Side-chain replacements in an antibody Fv directed at Cas2

The target is the CRISPR-associated endoribonuclease Cas2: MSVLVWIIYDISENKVRNKVAKACKQYGLIRVQKSVFLGRLESNRFDELGEKCLSLINEKTDSVYLFPFCQDDFRRIKVMGQGFDRKLVNDEILAEFF

The starting Fv, with heavy (HC) and light (LC) chains each numbered sequentially: VH: QVQLVQSGAEVKKPGASVKVSCKASGYTFTSYDMEWVRQAPRQGLEWMGEIDPKNGDTRLNQKFKDRVTMTRDTSTSTVYMELSSLRSEDTAVYYCARLDDLGAMAYWGQGTLVTVSS VL: DIVMTQTPLSLSVTPGQPASISCRSSQSPPPGAPALFLYWYLHKPGQPPQLLIYEGSNRASGVPDRFSGSGSGTDFTLKISRVEAEDVGVYYCMQEGDDSYTFGGGTKVEIK

All structures and effects described here are computed predictions, plausible but unverified by measurement.

Trial 1 combines HC D100Q, LC L36E and LC F37S, which are predicted to make the binder far worse at holding the target. In the starting design, which is the first template, LC Leu36 and Phe37 lie against target Lys25, with Phe37 also covering Gln26, while HC Asp100 is peripheral. The variant cannot be placed reliably. Lost bulk at LC 37 is a plausible, unisolated cause.

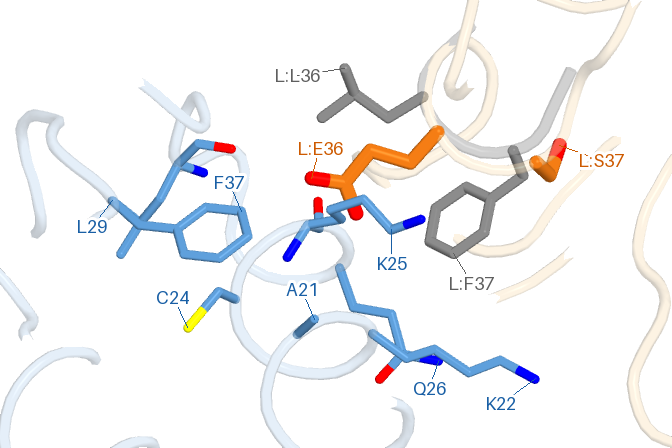
LC L36E and F37S overlaid on the template pose near target Lys22, Lys25 and Gln26, with old side chains gray, new ones orange and target residues blue. In every panel, a dashed line is a polar contact in that particular model; the description keeps to bonds found in a majority of the models.

Trial 2 concerns HC D57S and LC F37M: predicted binding holds. LC Met37 keeps the packing against target Lys25 and Gln26, suggesting that a ring is not required. HC 57 makes no lasting contact in either form.

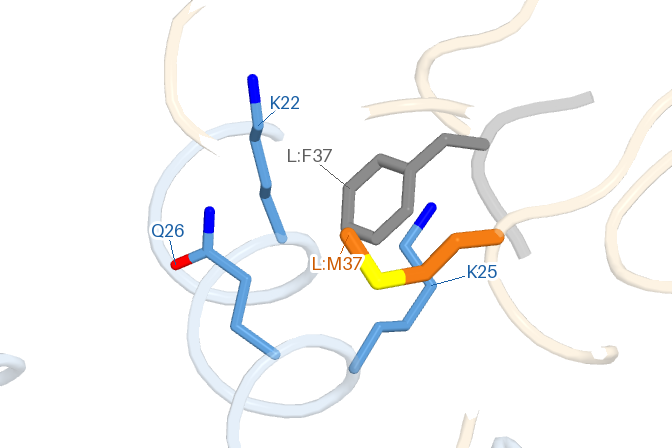
LC F37M beside target Lys22, Lys25 and Gln26.

For modelled binding, LC G32N in trial 3 is inconsequential. The glycine only grazes target Gly28, and the asparagine adds equally faint contact with Tyr27.

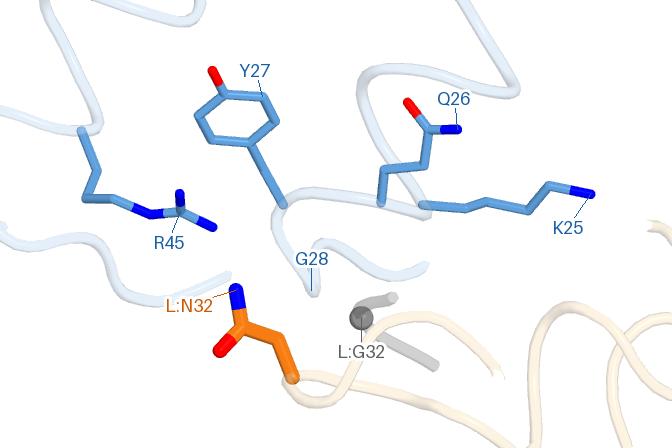
LC G32N near target Tyr27 and Gly28.

Modelling HC D100Y, L102F and G103E in trial 4 suggests unchanged binding. HC Phe102 extends the leucine's packing on target Arg31 to Lys34, while neither HC Tyr100 nor Glu103 finds a steady partner.

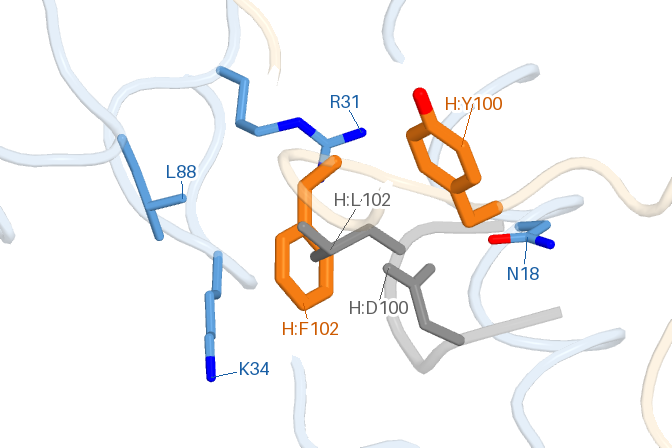
HC L102F and D100Y with target Asn18, Arg31 and Lys34.

According to the prediction, HC L99I with LC F37W in trial 5 leaves the binder no better or worse. The larger LC Trp37 reaches target Lys22 as well as Lys25 and Gln26, but LC Pro30 loses its packing on Gln26, possibly offsetting this. HC 99 still just brushes target Asn18.

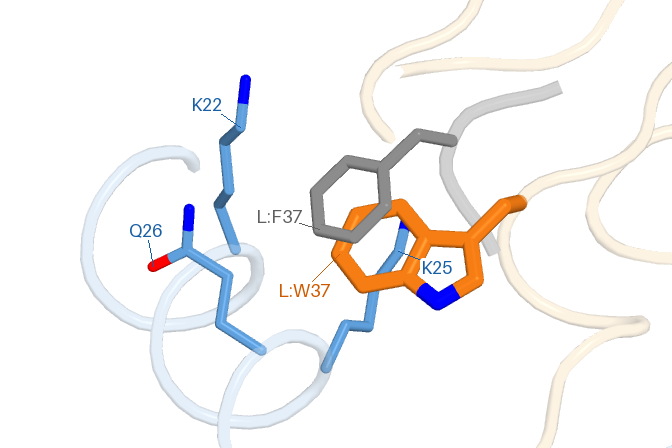
LC F37W beside target Lys22, Lys25 and Gln26.

Trial 6 examines HC D100S, HC L102Q and LC P31L: computed binding stays level. HC Gln102 retains the packing on target Arg31 and adds a backbone hydrogen bond, while HC Ser100 remains marginal. LC Leu31 takes over from Pro30 against target Gln26, apparently an even exchange.

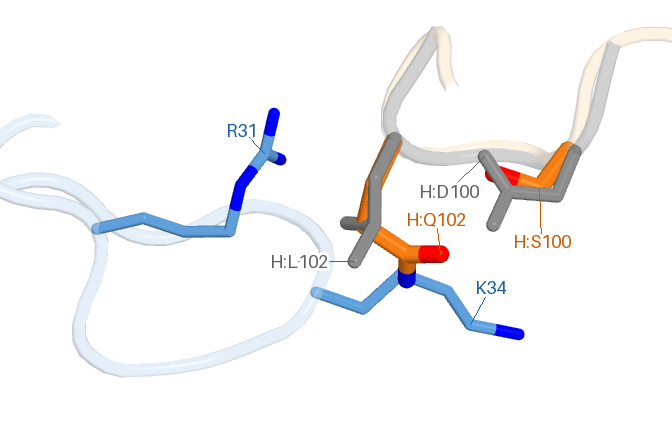
HC L102Q and D100S with target Arg31 and Lys34.

In trial 7, HC D100S, LC P30H and LC L36E are together neutral for predicted binding. LC Glu36 preserves the leucine's backbone hydrogen bond and packing with target Lys25, whereas LC His30 meets Gln26 more loosely than proline does. Salt bridges from HC Asp101 to target Lys34 and LC Glu96 to target Lys25 lapse without evident cost. This tolerance of L36E, and of replacements at HC 100, points toward LC F37S as the main liability in trial 1.

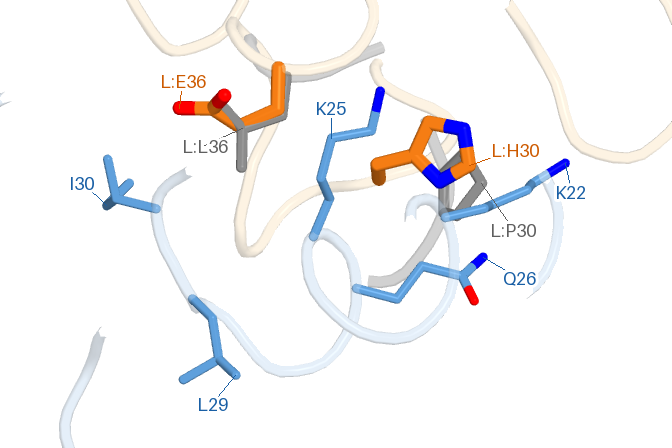
LC L36E and P30H with target Lys22, Lys25 and Gln26.

Modelling HC N55D with LC N58S in trial 8 suggests better binding, and this variant becomes the template. Where HC Asn55 has no steady partner, Asp55 forms a salt bridge with target Lys15, joined by HC Asp57. LC Ser58 trades packing on target Leu88 for a hydrogen bond to the Lys87 backbone. Added negative charge plausibly suits this basic surface, but neither replacement is tested alone.

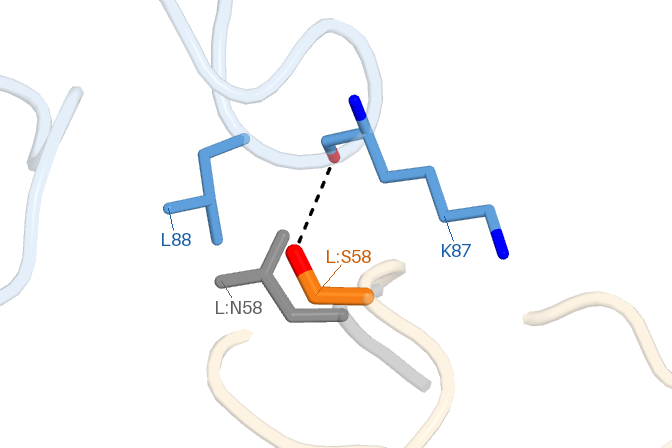
LC N58S beside target Lys87 and Leu88.

In trial 9, HC Y32F, HC D55N and LC A35S are predicted to leave the hold on the target about the same. HC Phe32 packs more closely on target Asn14, and LC 35 stays out of contact. Restoring HC Asn55 removes the bridges from positions 55 and 57 to target Lys15, so these appear either dispensable or compensated.

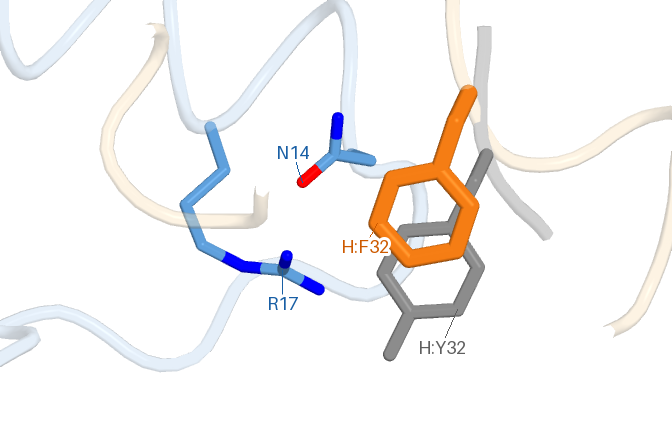
HC Y32F beside target Asn14 and Arg17.

Trial 10 concerns HC S31F, HC D57E and LC E96K: predicted binding worsens sharply, and no dependable pose emerges. In the template, LC Glu96 pairs with target Lys22 and Lys25, so a lysine there probably turns attraction into repulsion. New bulk at HC 31, near target Asn14, or disturbance of the bridge from HC Asp57 to target Lys15 may contribute.

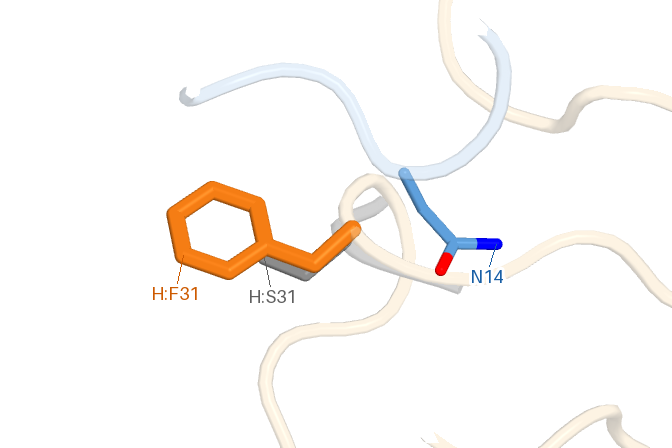
HC S31F overlaid on the template pose beside target Asn14.

For computed binding, HC D33P, HC L102I and LC G97I in trial 11 make little difference, although the pose shifts. HC Ile102 packs on target Arg31 and gains a backbone hydrogen bond to it, and HC Asp101 pairs with target Arg17. These gains may balance the loss of backbone hydrogen bonds from LC 97 and 98 to target Lys22. HC 33 stays peripheral.

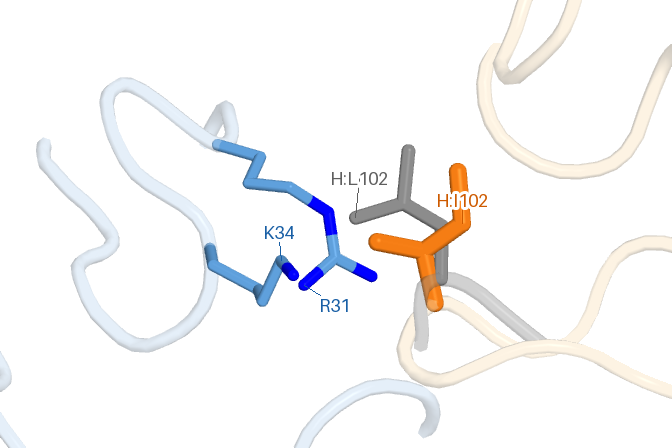
HC L102I beside target Arg31 and Lys34.

Modelling HC D101E in trial 12 suggests unchanged binding. The longer acid keeps the salt bridge with target Lys34, so either length appears to serve.

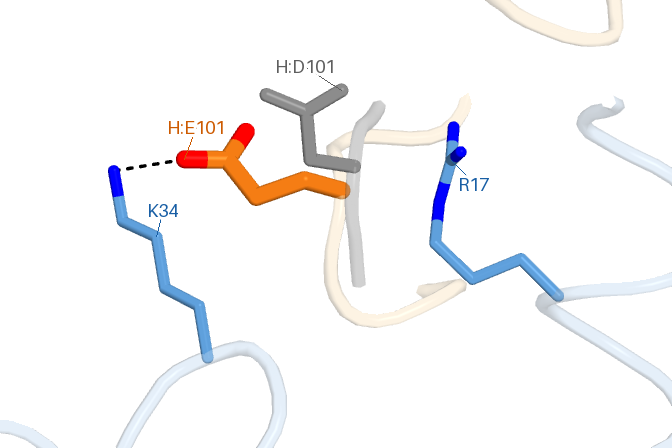
HC D101E with target Arg17 and Lys34.

According to the prediction, HC D52F with L99G in trial 13 makes the binder much worse at holding the target, leaving its placement uncertain. The template's contacts explain this poorly: HC Asp52 lies near the like-charged target Glu13, and HC Leu99 scarcely reaches target Asn18. However, Asp52 pairs with target Lys15 in the starting design, so a phenyl ring may fit this charged patch badly. Glycine may also loosen CDR-H3.

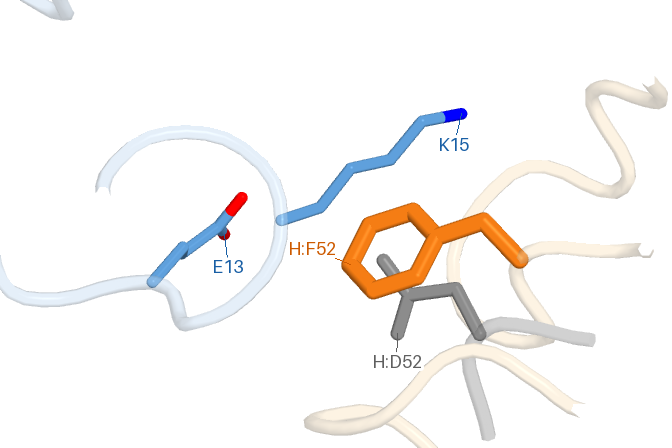
HC D52F near target Glu13 and Lys15.

Trial 14 examines LC L36M alone: predicted binding improves, and the replacement enters the template. LC Leu36 by now only skims target Lys25, whereas Met36 makes a backbone hydrogen bond to it and packs against Lys25, Ile30 and Arg31. The longer, flexible side chain probably reaches nonpolar surface that branched leucine cannot. Elsewhere, HC Tyr32 settles on target Asn14 and HC Asp101 pairs with Arg17, while HC Asp55 releases Lys15.

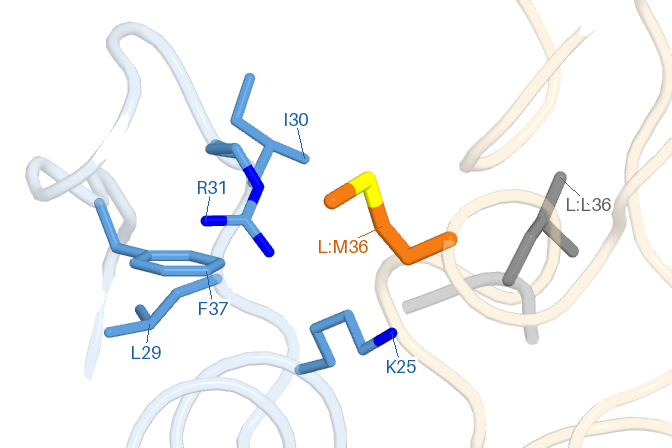
LC L36M among target Lys25, Ile30 and Arg31.

For modelled binding, HC A104I, LC P31S and LC G32N in trial 15 are beneficial, and all are carried forward. LC Pro31 merely grazes target Gly28, but Ser31 hydrogen-bonds to the target Lys25 backbone and rests on Gln26. LC Asn32 remains marginal and HC Ile104 makes no steady contact, so the serine is the likeliest contributor, though it is not isolated. The gain comes despite lost contacts of LC Pro30, Tyr54 and Ser58 with target Gln26, Leu88 and Lys87, respectively.

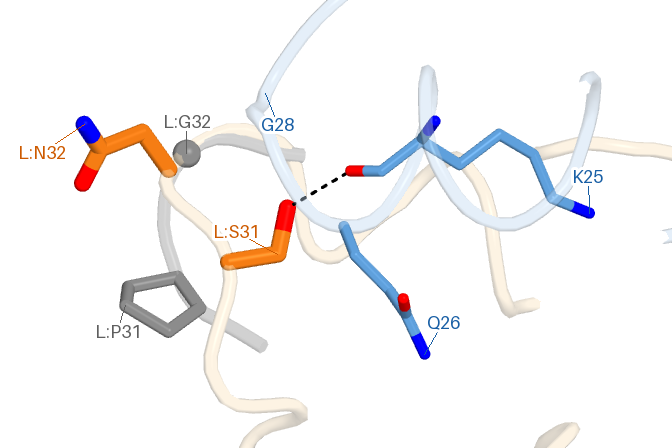
LC P31S and G32N with target Lys25, Gln26 and Gly28.

Modelling LC S31D with Y39P in trial 16 suggests far poorer binding. Both positions lose their hydrogen bonds to target Lys25, and the pose shifts, parting HC Asp101 from target Arg17 and HC Leu102 from Arg31. Proline may also distort the binder's backbone. Renewed bridges from HC Asp55 and Asp57 to target Lys15 do not compensate.

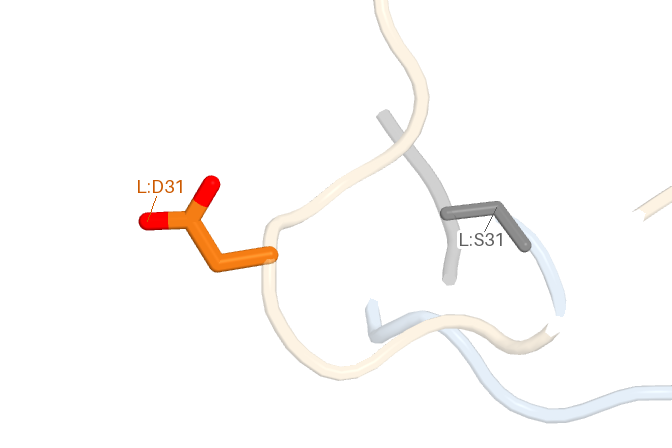
LC S31D, with the template overlaid on the variant's pose.

The best design is that of trial 15, which is predicted to bind far better than the start. It carries HC N55D and A104I with LC P31S, G32N, L36M and N58S: VH: QVQLVQSGAEVKKPGASVKVSCKASGYTFTSYDMEWVRQAPRQGLEWMGEIDPKDGDTRLNQKFKDRVTMTRDTSTSTVYMELSSLRSEDTAVYYCARLDDLGIMAYWGQGTLVTVSS VL: DIVMTQTPLSLSVTPGQPASISCRSSQSPPSNAPAMFLYWYLHKPGQPPQLLIYEGSSRASGVPDRFSGSGSGTDFTLKISRVEAEDVGVYYCMQEGDDSYTFGGGTKVEIK

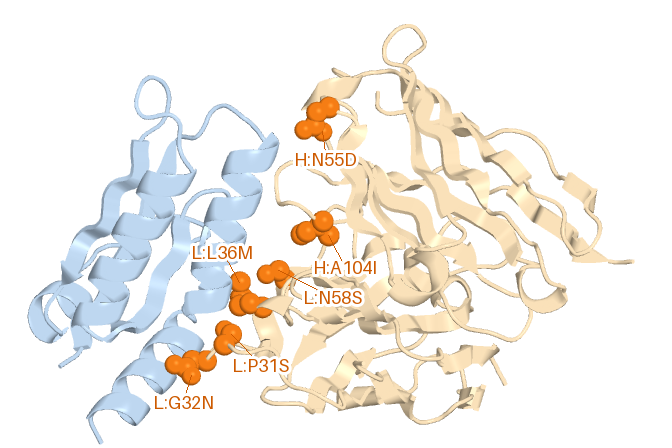
The final complex, with the target pale blue, the binder pale orange and side chains that differ from the start as orange spheres.

Overall, the predictions favor a binder that meets this basic surface with acids: LC Glu96 for target Lys22 and Lys25, LC Glu55 for target Lys25 and Arg31, HC Asp52 for target Lys15, and either acid at HC 101 for target Arg17 or Lys34. Around target Lys25, the hub of the interface, they favor methionine at LC 36, a large hydrophobic residue at LC 37, and hydrogen-bonding Ser31 and Tyr39 on the same chain. HC 102 accepts varied side chains that pack on target Arg31. The replacements to avoid, each seen only in combination, are a positive charge at LC 96, a small polar residue at LC 37, an aromatic at HC 52 with glycine at HC 99, and aspartate at LC 31 with proline at LC 39.